The target is a STAS domain-containing protein from an unclassified Streptomyces.

Target sequence: MGIDNGHPDFAPYGTDSLPEHFPPPGRHARSRLDRGVVVVEFCGVIDLSNIPEIRAYTDAVTARHGVRLIVDLRPVEFLDCSTLGVLCRIRRRLLERDGHLALVCVRSWHLGILKAAGLHTLFEPLATLEDAWNHGGATRRQPSRGG

Starting minibinder: MIEIKAGDRYFYIKKEDDKYIVGTYKIEDNKEVPLYRYEFSKEELYKVLDMTEEEFEIFIKNIE

This is the structural model for those sequences.
Amino acid sequence: MGIDNGHPDFAPYGTDSLPEHFPPPGRHARSRLDRGVVVVEFCGVIDLSNIPEIRAYTDAVTARHGVRLIVDLRPVEFLDCSTLGVLCRIRRRLLERDGHLALVCVRSWHLGILKAAGLHTLFEPLATLEDAWNHGGATRRQPSRGG
Amino acid sequence: MIEIKAGDRYFYIKKEDDKYIVGTYKIEDNKEVPLYRYEFSKEELYKVLDMTEEEFEIFIKNIE
């Protein structure tokens, strides 16, 4: 089902349009498909006590080849160093699968943790979903989205 | 030592002897109320964070 040119076994017929394989929303993460890019929003208090649940969620979201993913941390109220491990794992999984990661992160203490860990330049956190979407498209901000 | 305030909570990580202490607490009635505290060997912390060796060594160096 969903075969677009009559060749079923490897057609890229809309990996970006198959929300039916997304895990259900969790207490600290939810995802959606937005113009071919998977957006995962983290929310609430994230720490070592709930990392296994979050890791399982993001492993499911990053399981397919070629996933273009935005991780949005704006709804997060609190995070600690364990979130860095999850982000590193997401990035590694996407790289291994020819995917792409963009990170939306604006709170100064979240950015402070990234900087303190020496990871800020690795993730190049962005201020908005629009910037992150354009980053995933290899387009810089000069052609603003929608004009 | 890293310590970061987030709302009514504080996150910290520090090295004491050969262990790494990771914890979270909040302030209630001018007192620290611990929410969790874990002690890890370096190897245990590496496993928990699930970083590459390079990422982990950078992280640890920033804790001192």
């Amino acid at each position: 089902m969903g075969i677009d040119n009559g060749h079923p076994d490897f057609a890229p017929y809309g990996t970006d349009s198959l929300p039916e394989h997304f895990p259900p929303p969790g207490r600290h993460a939810r995802s959606r498909l937005d113009r071919g890019v998977v957006v995962v929003e983290f929310c609430g208090v994230i720490d070592l006590s709930n990392i296994p649940e979050i890791r399982a969620y993001t492993d499911a979201v990053t399981a397919r080849h070629g996933v273009r993913l935005i991780v949005d941390l704006r709804p997060v109220e609190f995070l600690d160093c364990s979130t860095l491990g999850v982000l590193c794992r997401i990035r590694r999984r996407l790289l291994e699968r020819d995917g792409h990661l963009a990170l939306v992160c604006v709170r100064s203490w979240h950015l402070g943790i990234l900087k303190a860990a020496g990871l800020h330049t690795l993730f190049e956190p962005l201020a908005t979903l629009e910037d992150a979407w354009n980053h995933g498209g290899a387009t810089r901000r000069q052609p603003s989205r929608g004009g | 030592m890293i310590e970061i305030k987030a709302g009514d909570r504080y996150f910290y990580i520090k090295k004491e002897d050969d262990k790494y202490i990771v914890g979270t607490y909040k302030i209630e009635d001018n007192k620290e109320v611990p929410l969790y505290r874990y002690e890890f060997s370096k190897e245990e912390l590496y496993k928990v964070l699930d970083m590459t060796e390079e990422e982990f060594e950078i992280f640890i160096k920033n804790i001192e």

All structures and outcomes here are computed predictions, untested by experiment.

What does F11H do to the starting binder, whose F11 lies on strand 2 against target F78, D80 and C81? The modelled interaction gets much stronger, and the variant becomes the parent, the design on which the next round builds. H11 still meets F78 and D80 and hydrogen-bonds to the C81 backbone, a polar partner that phenylalanine cannot satisfy.

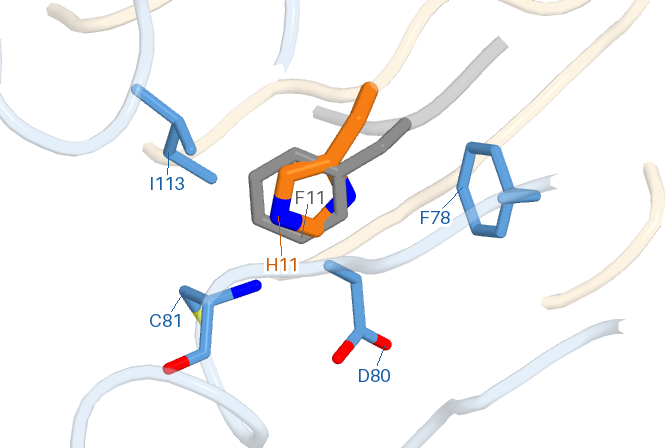
F11H beside target F78, D80, C81 and I113, with the old side chain gray, the new one orange and target residues blue. The close-ups each come from a single predicted structure, whose polar contacts are dashed; the discussion ignores those that don't recur across predictions.

How does K5E+L49R+M51K fare, when binder K5 grazes target W109, L49 meets C81 and M51 covers L84, G85 and C88? It is far inferior by the score and is dropped. The model cannot place it reliably, perhaps because two charges now face a largely nonpolar surface.

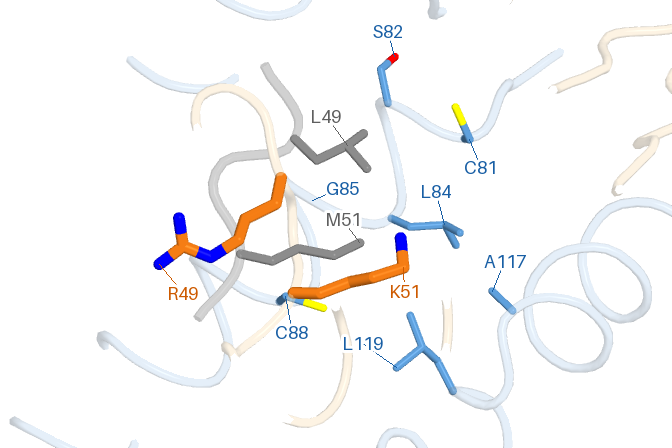
M51K and L49R, overlaid on the parent's pose, near target C81, L84, G85 and C88.

What follows from R9F, on strand 2 where the arginine rests against target F78? It is predicted to weaken binding greatly, and R9 stays. No dependable pose emerges. The contacts do not explain this, though arginine's charge may suit the nearby target E77.

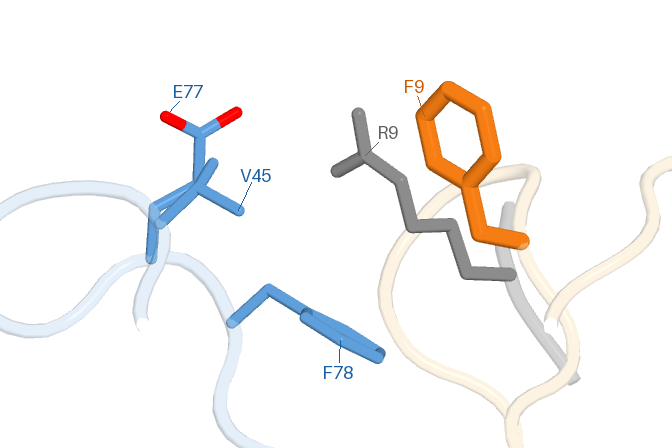
R9F, overlaid on the parent's pose, near target V45, E77 and F78.

And M51E alone, in the binder loop that covers target L84, G85 and C88? The modelled interaction gets much weaker, so the parent stands. The binder's placement becomes uncertain, probably because burying a carboxylate on this nonpolar patch is costly.

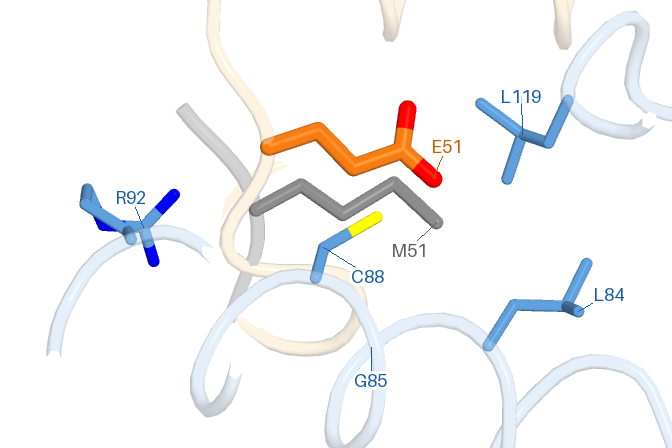
M51E near target L84, G85 and C88.

Consider A6S+H11F+Y38F: what happens when binder A6 meets target F78 and W109, H11 bonds to the C81 backbone and Y38 touches L48? The variant is far inferior by the score and is discarded. S6 and F38 keep their partners, while F11 adds target I113 but loses the hydrogen bond. Undoing the first round's substitution is the likeliest cause.

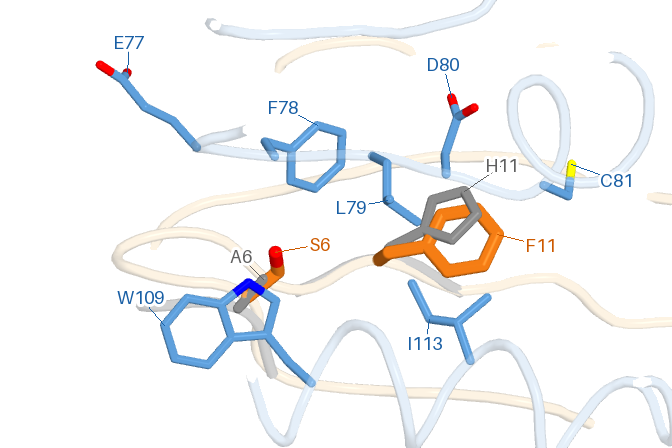
H11F and A6S near target F78, D80, C81, W109 and I113.

Binder I4 contacts target W109, G112 and I113, Y36 hydrogen-bonds to D80, and D50 forms salt bridges with R55 and R89, so what comes of I4L+Y36T+D50N? Predicted binding weakens sharply, and none is kept. There is no trustworthy pose to inspect, but threonine is probably too short to reach D80, and asparagine lacks the charge for salt bridges.

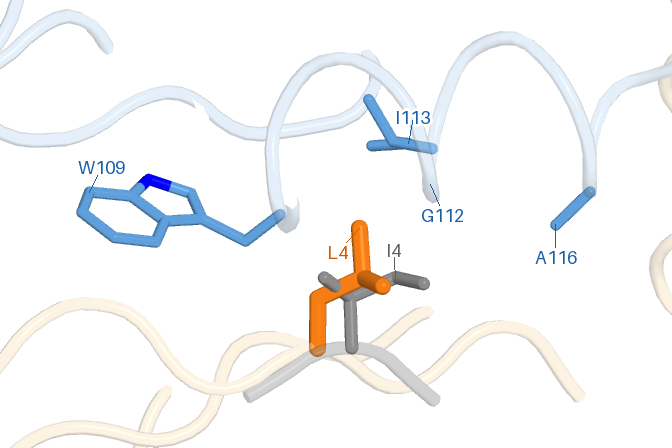
I4L near target W109, G112 and I113.

What about I4Y+V22M+F59L, with binder I4 against target W109, G112 and I113, V22 skimming L48 and C81, and F59 on C81, L84 and A117? The modelled interaction gets stronger, and all three carry forward. Y4 hydrogen-bonds to the target L79 backbone while retaining W109 and I113, M22 settles against L48, and L59 keeps only A117. The new bond may contribute, though it is not tested separately.

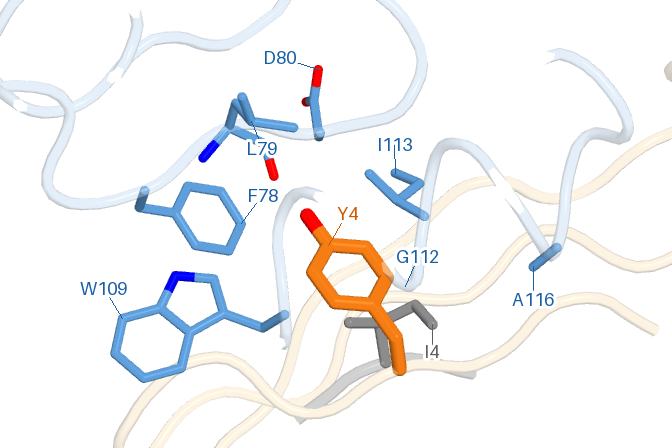
I4Y near target L79, W109, G112 and I113.

How does K5R+I13L+P34I compare, given that binder K5 brushes target W109, I13 meets C81 and P34 has no lasting partner? It is superior by the score and becomes the parent. Those contacts stay the same, although binder I2 now reaches C81 too. So small a change leaves the gain largely unexplained.

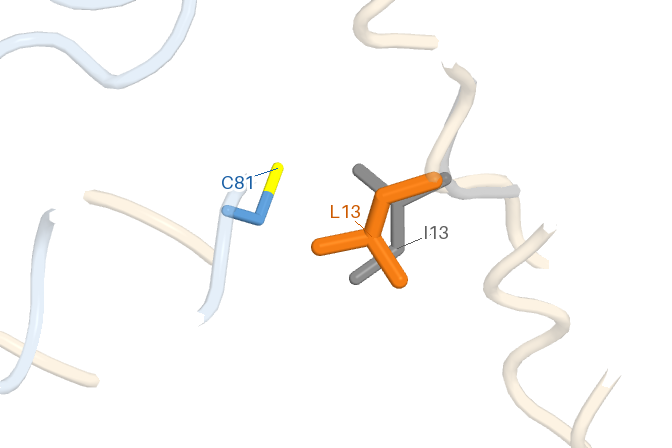
I13L beside target C81.

What is the effect of H11K, where the histidine touches target F78 and D80 and bonds to the C81 backbone? Predicted binding becomes far weaker, and H11 remains. The model finds no convincing arrangement. Lysine can donate hydrogen bonds, so the site probably also needs histidine's compact, flat shape.

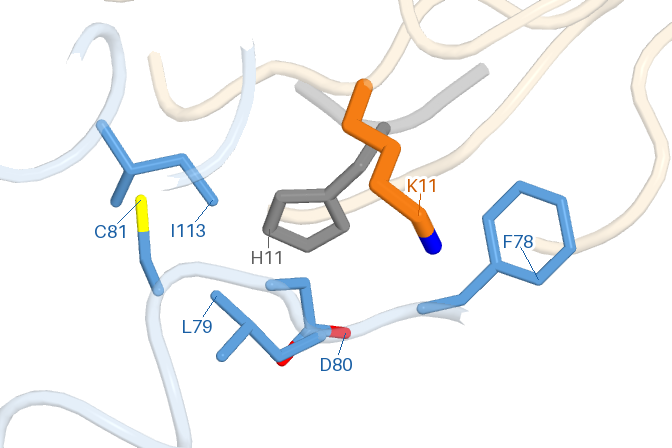
H11K near target F78, D80 and C81.

Does H11K+M51Q+I58F behave differently, also replacing binder M51 over target L84, G85 and C88, and I58 beside G118? It too is far inferior by the score and is set aside. Its pose is unresolved, and since H11K alone causes a large loss, little can be inferred about the other two.

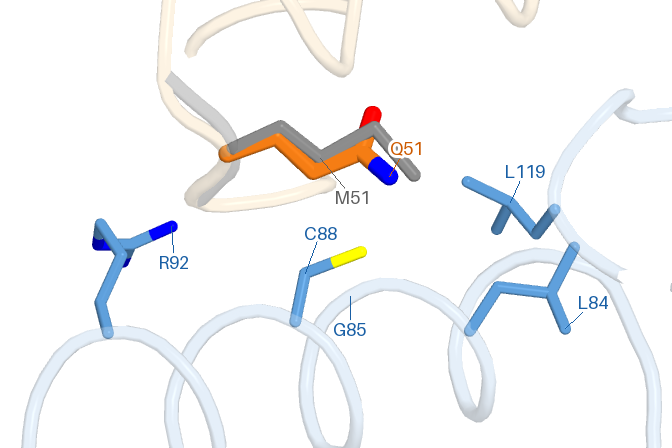
M51Q near target L84, G85 and C88.

What does L35V do, at a strand 4 position with no regular target partner? The score is essentially unchanged, and the parent keeps L35. Valine also stays clear of the target, which probably explains the indifference, although binder Y4 picks up target F78.

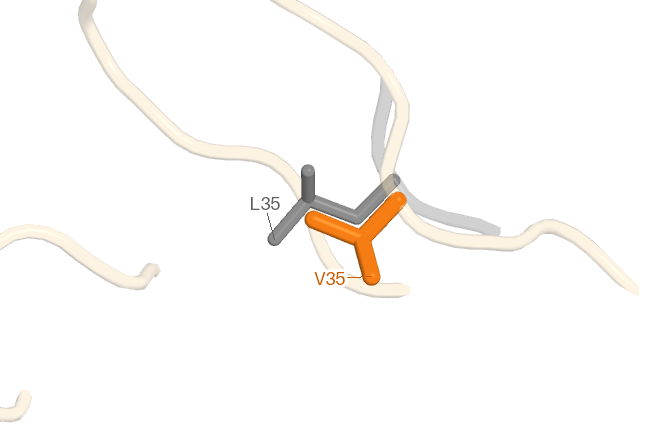
L35V, with no target residue close enough to draw.

Binder I2 touches target C81, A116 and A117, Y4 bonds to the L79 backbone beside W109 and I113, and V48 meets L48, so how does I2R+Y4L+V48F fare? The modelled interaction gets weaker, and the variant is dropped. R2 loses its partners, L4 retains only I113, and F48 adds target S82. The losses along strand 1 probably outweigh that addition.

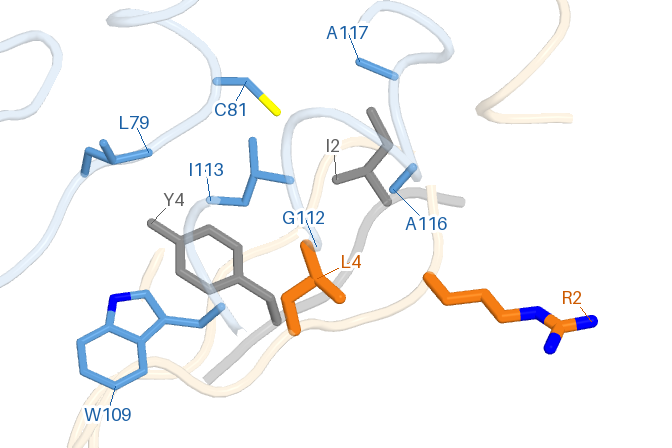
Y4L and I2R near target L79, C81, W109, I113, A116 and A117.

What results from I2P+R9A+L13M, where binder I2 meets target C81, A116 and A117, R9 meets V45 and F78, and L13 meets C81? It is predicted to weaken binding substantially and is not retained. P2 and A9 both disengage, M13 keeps C81, and binder Y4 loses its bond to target L79. Proline may distort strand 1, while alanine seems too short to replace arginine.

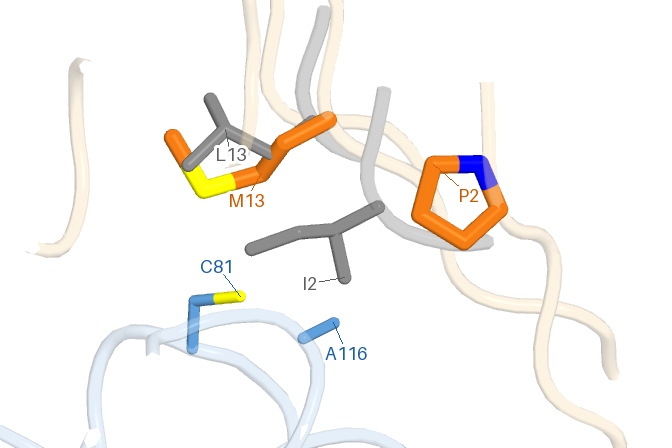
I2P and L13M near target C81 and A116, with the old binder overlaid on the new pose.

How about Y10F+F40Y+T52S, when binder Y10 has no persistent partner, F40 grazes target L48 and T52 grazes R92? The variant is superior by the score and takes over as parent. All three sit at the fringe, with F10 just reaching target F78. Elsewhere, binder H11 and L49 gain contact with C81 and Y36 with L48, while two other contacts lapse, so a subtle reseating may be responsible.

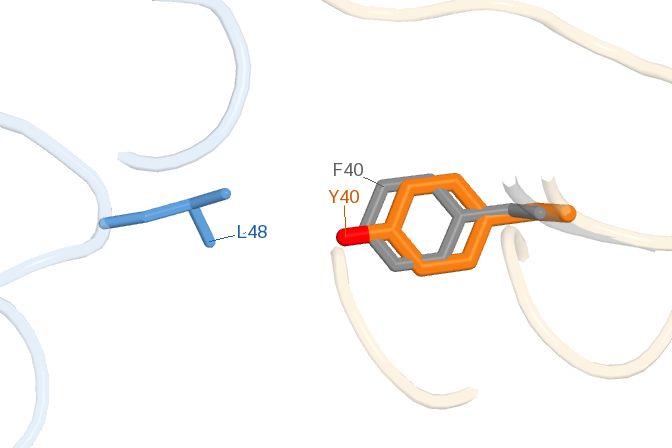
F40Y beside target L48.

What happens with T24I, on strand 3 where the threonine touches target F78? The modelled interaction gets weaker, so T24 stays. Isoleucine adds target D47 and D80, but binder Y4 loses its bond to L79. A bulkier nonpolar group beside two carboxylates may hinder their hydration and shift the sheet.

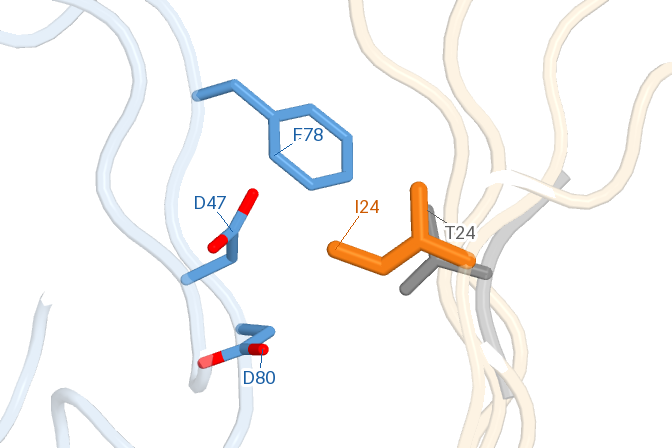
T24I near target D47, F78 and D80.

Binder Y4 and H11 bond to the target backbone at L79 and C81, and M22 touches L48, so what does Y4H+H11Y+M22I bring? Predicted binding falls steeply, and the parent is retained. I22 keeps L48, but H4 touches only I113, Y11 only F78 and D80, and both bonds vanish. Each site apparently needs its donor at a particular reach.

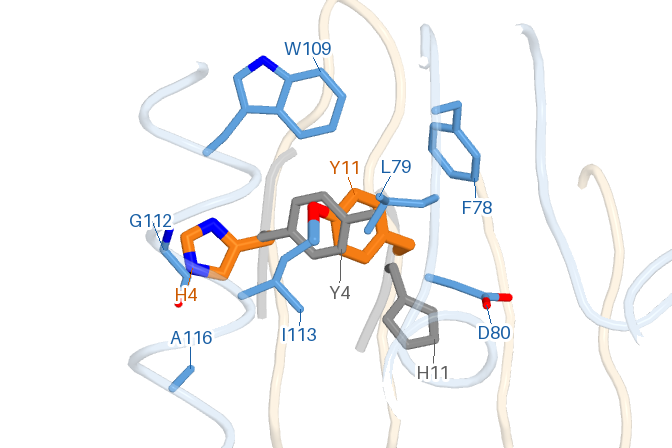
Y4H and H11Y near target F78, L79, D80, W109 and I113.

Where does L59F lead, restoring the original helix 2 residue where leucine touches target A117? The score is about level, and L59 stays. F59 adds target C81 without evident benefit. Either hydrophobic residue seems adequate, suggesting that the gain in round 7 owed more to its other substitutions.

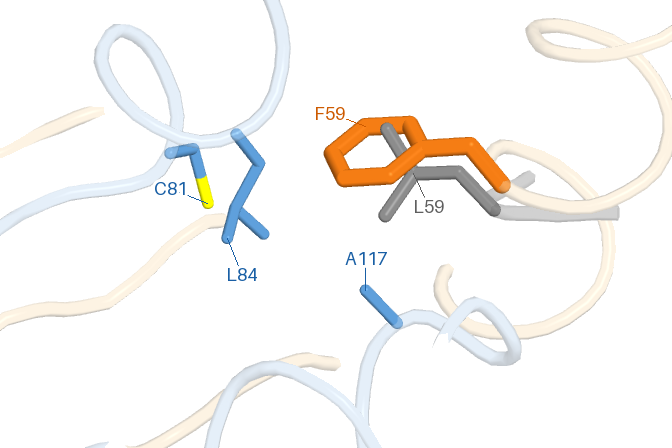
L59F near target C81, L84 and A117.

What of Y46K, at a helix 1 position that makes no sustained target contact? It is predicted to strengthen binding and is carried forward. K46 also stays off the target, but binder E55 gains target R92 and I58 gains L119, while M51 loses C88. The effect is presumably indirect, perhaps through a shift of the helices.

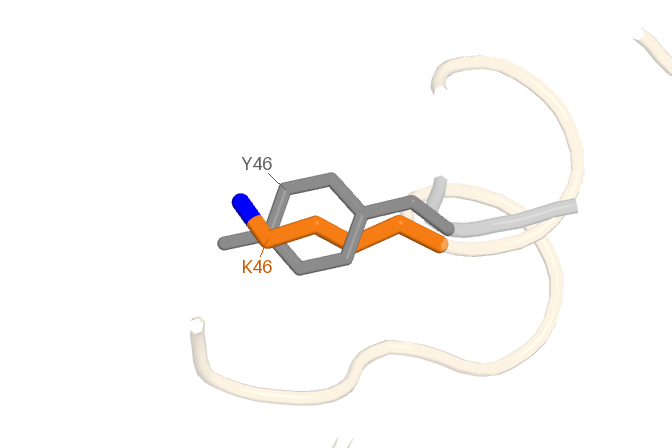
Y46K, with no target residue close enough to draw.

How does Y4F+R5F+L59E turn out, when binder Y4 hydrogen-bonds to target L79 and H110, R5 skims W109 and L59 touches A117? It is far inferior by the score and is discarded. The model cannot settle on a pose. Removing the tyrosine hydroxyl and putting a charge beside A117 are both plausible causes.

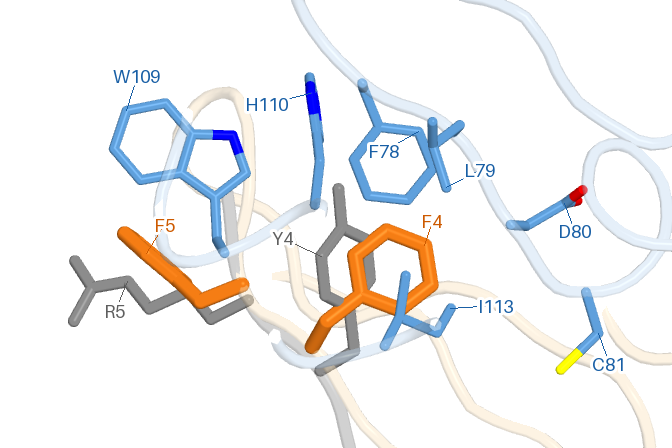
Y4F and R5F, overlaid on the parent's pose, near target L79, W109 and H110.

The best design overall comes from round 18 and is far superior to the start by the score, with a confidently modelled interface. It carries I4Y+K5R+Y10F+F11H+I13L+V22M+P34I+F40Y+Y46K+T52S+F59L.

Final sequence: MIEYRAGDRFHYLKKEDDKYIMGTYKIEDNKEVILYRYEYSKEELKKVLDMSEEEFEILIKNIE

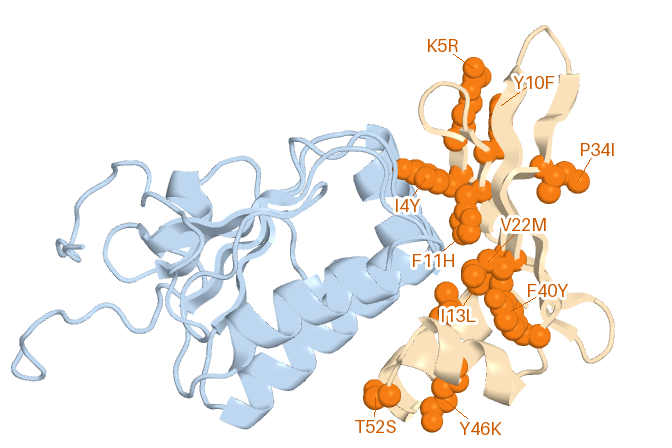
The final complex, with the target pale blue, the binder pale orange and side chains that differ from the start as orange spheres.

The predictions favor a binder that hydrogen-bonds to the target's backbone around L79 to C81. Histidine at binder position 11 has the clearest support, and tyrosine at 4 is backed by combined substitutions. Around them, the models favor R9 against target F78, a small threonine at 24, and Y36 bonded to target D80.

They also favor nonpolar side chains at binder positions 2, 49, 51 and 59, facing target C81, L84, G85, A116 and A117, and the acidic binder residues D50 and E55 toward target R55, R89 and R92. Several of these preferences rest only on grouped substitutions or modelled contacts. The changes to avoid are replacing H11, Y4 or R9, putting charge on the nonpolar patch, especially at 51, and adding hydrophobic bulk at 24.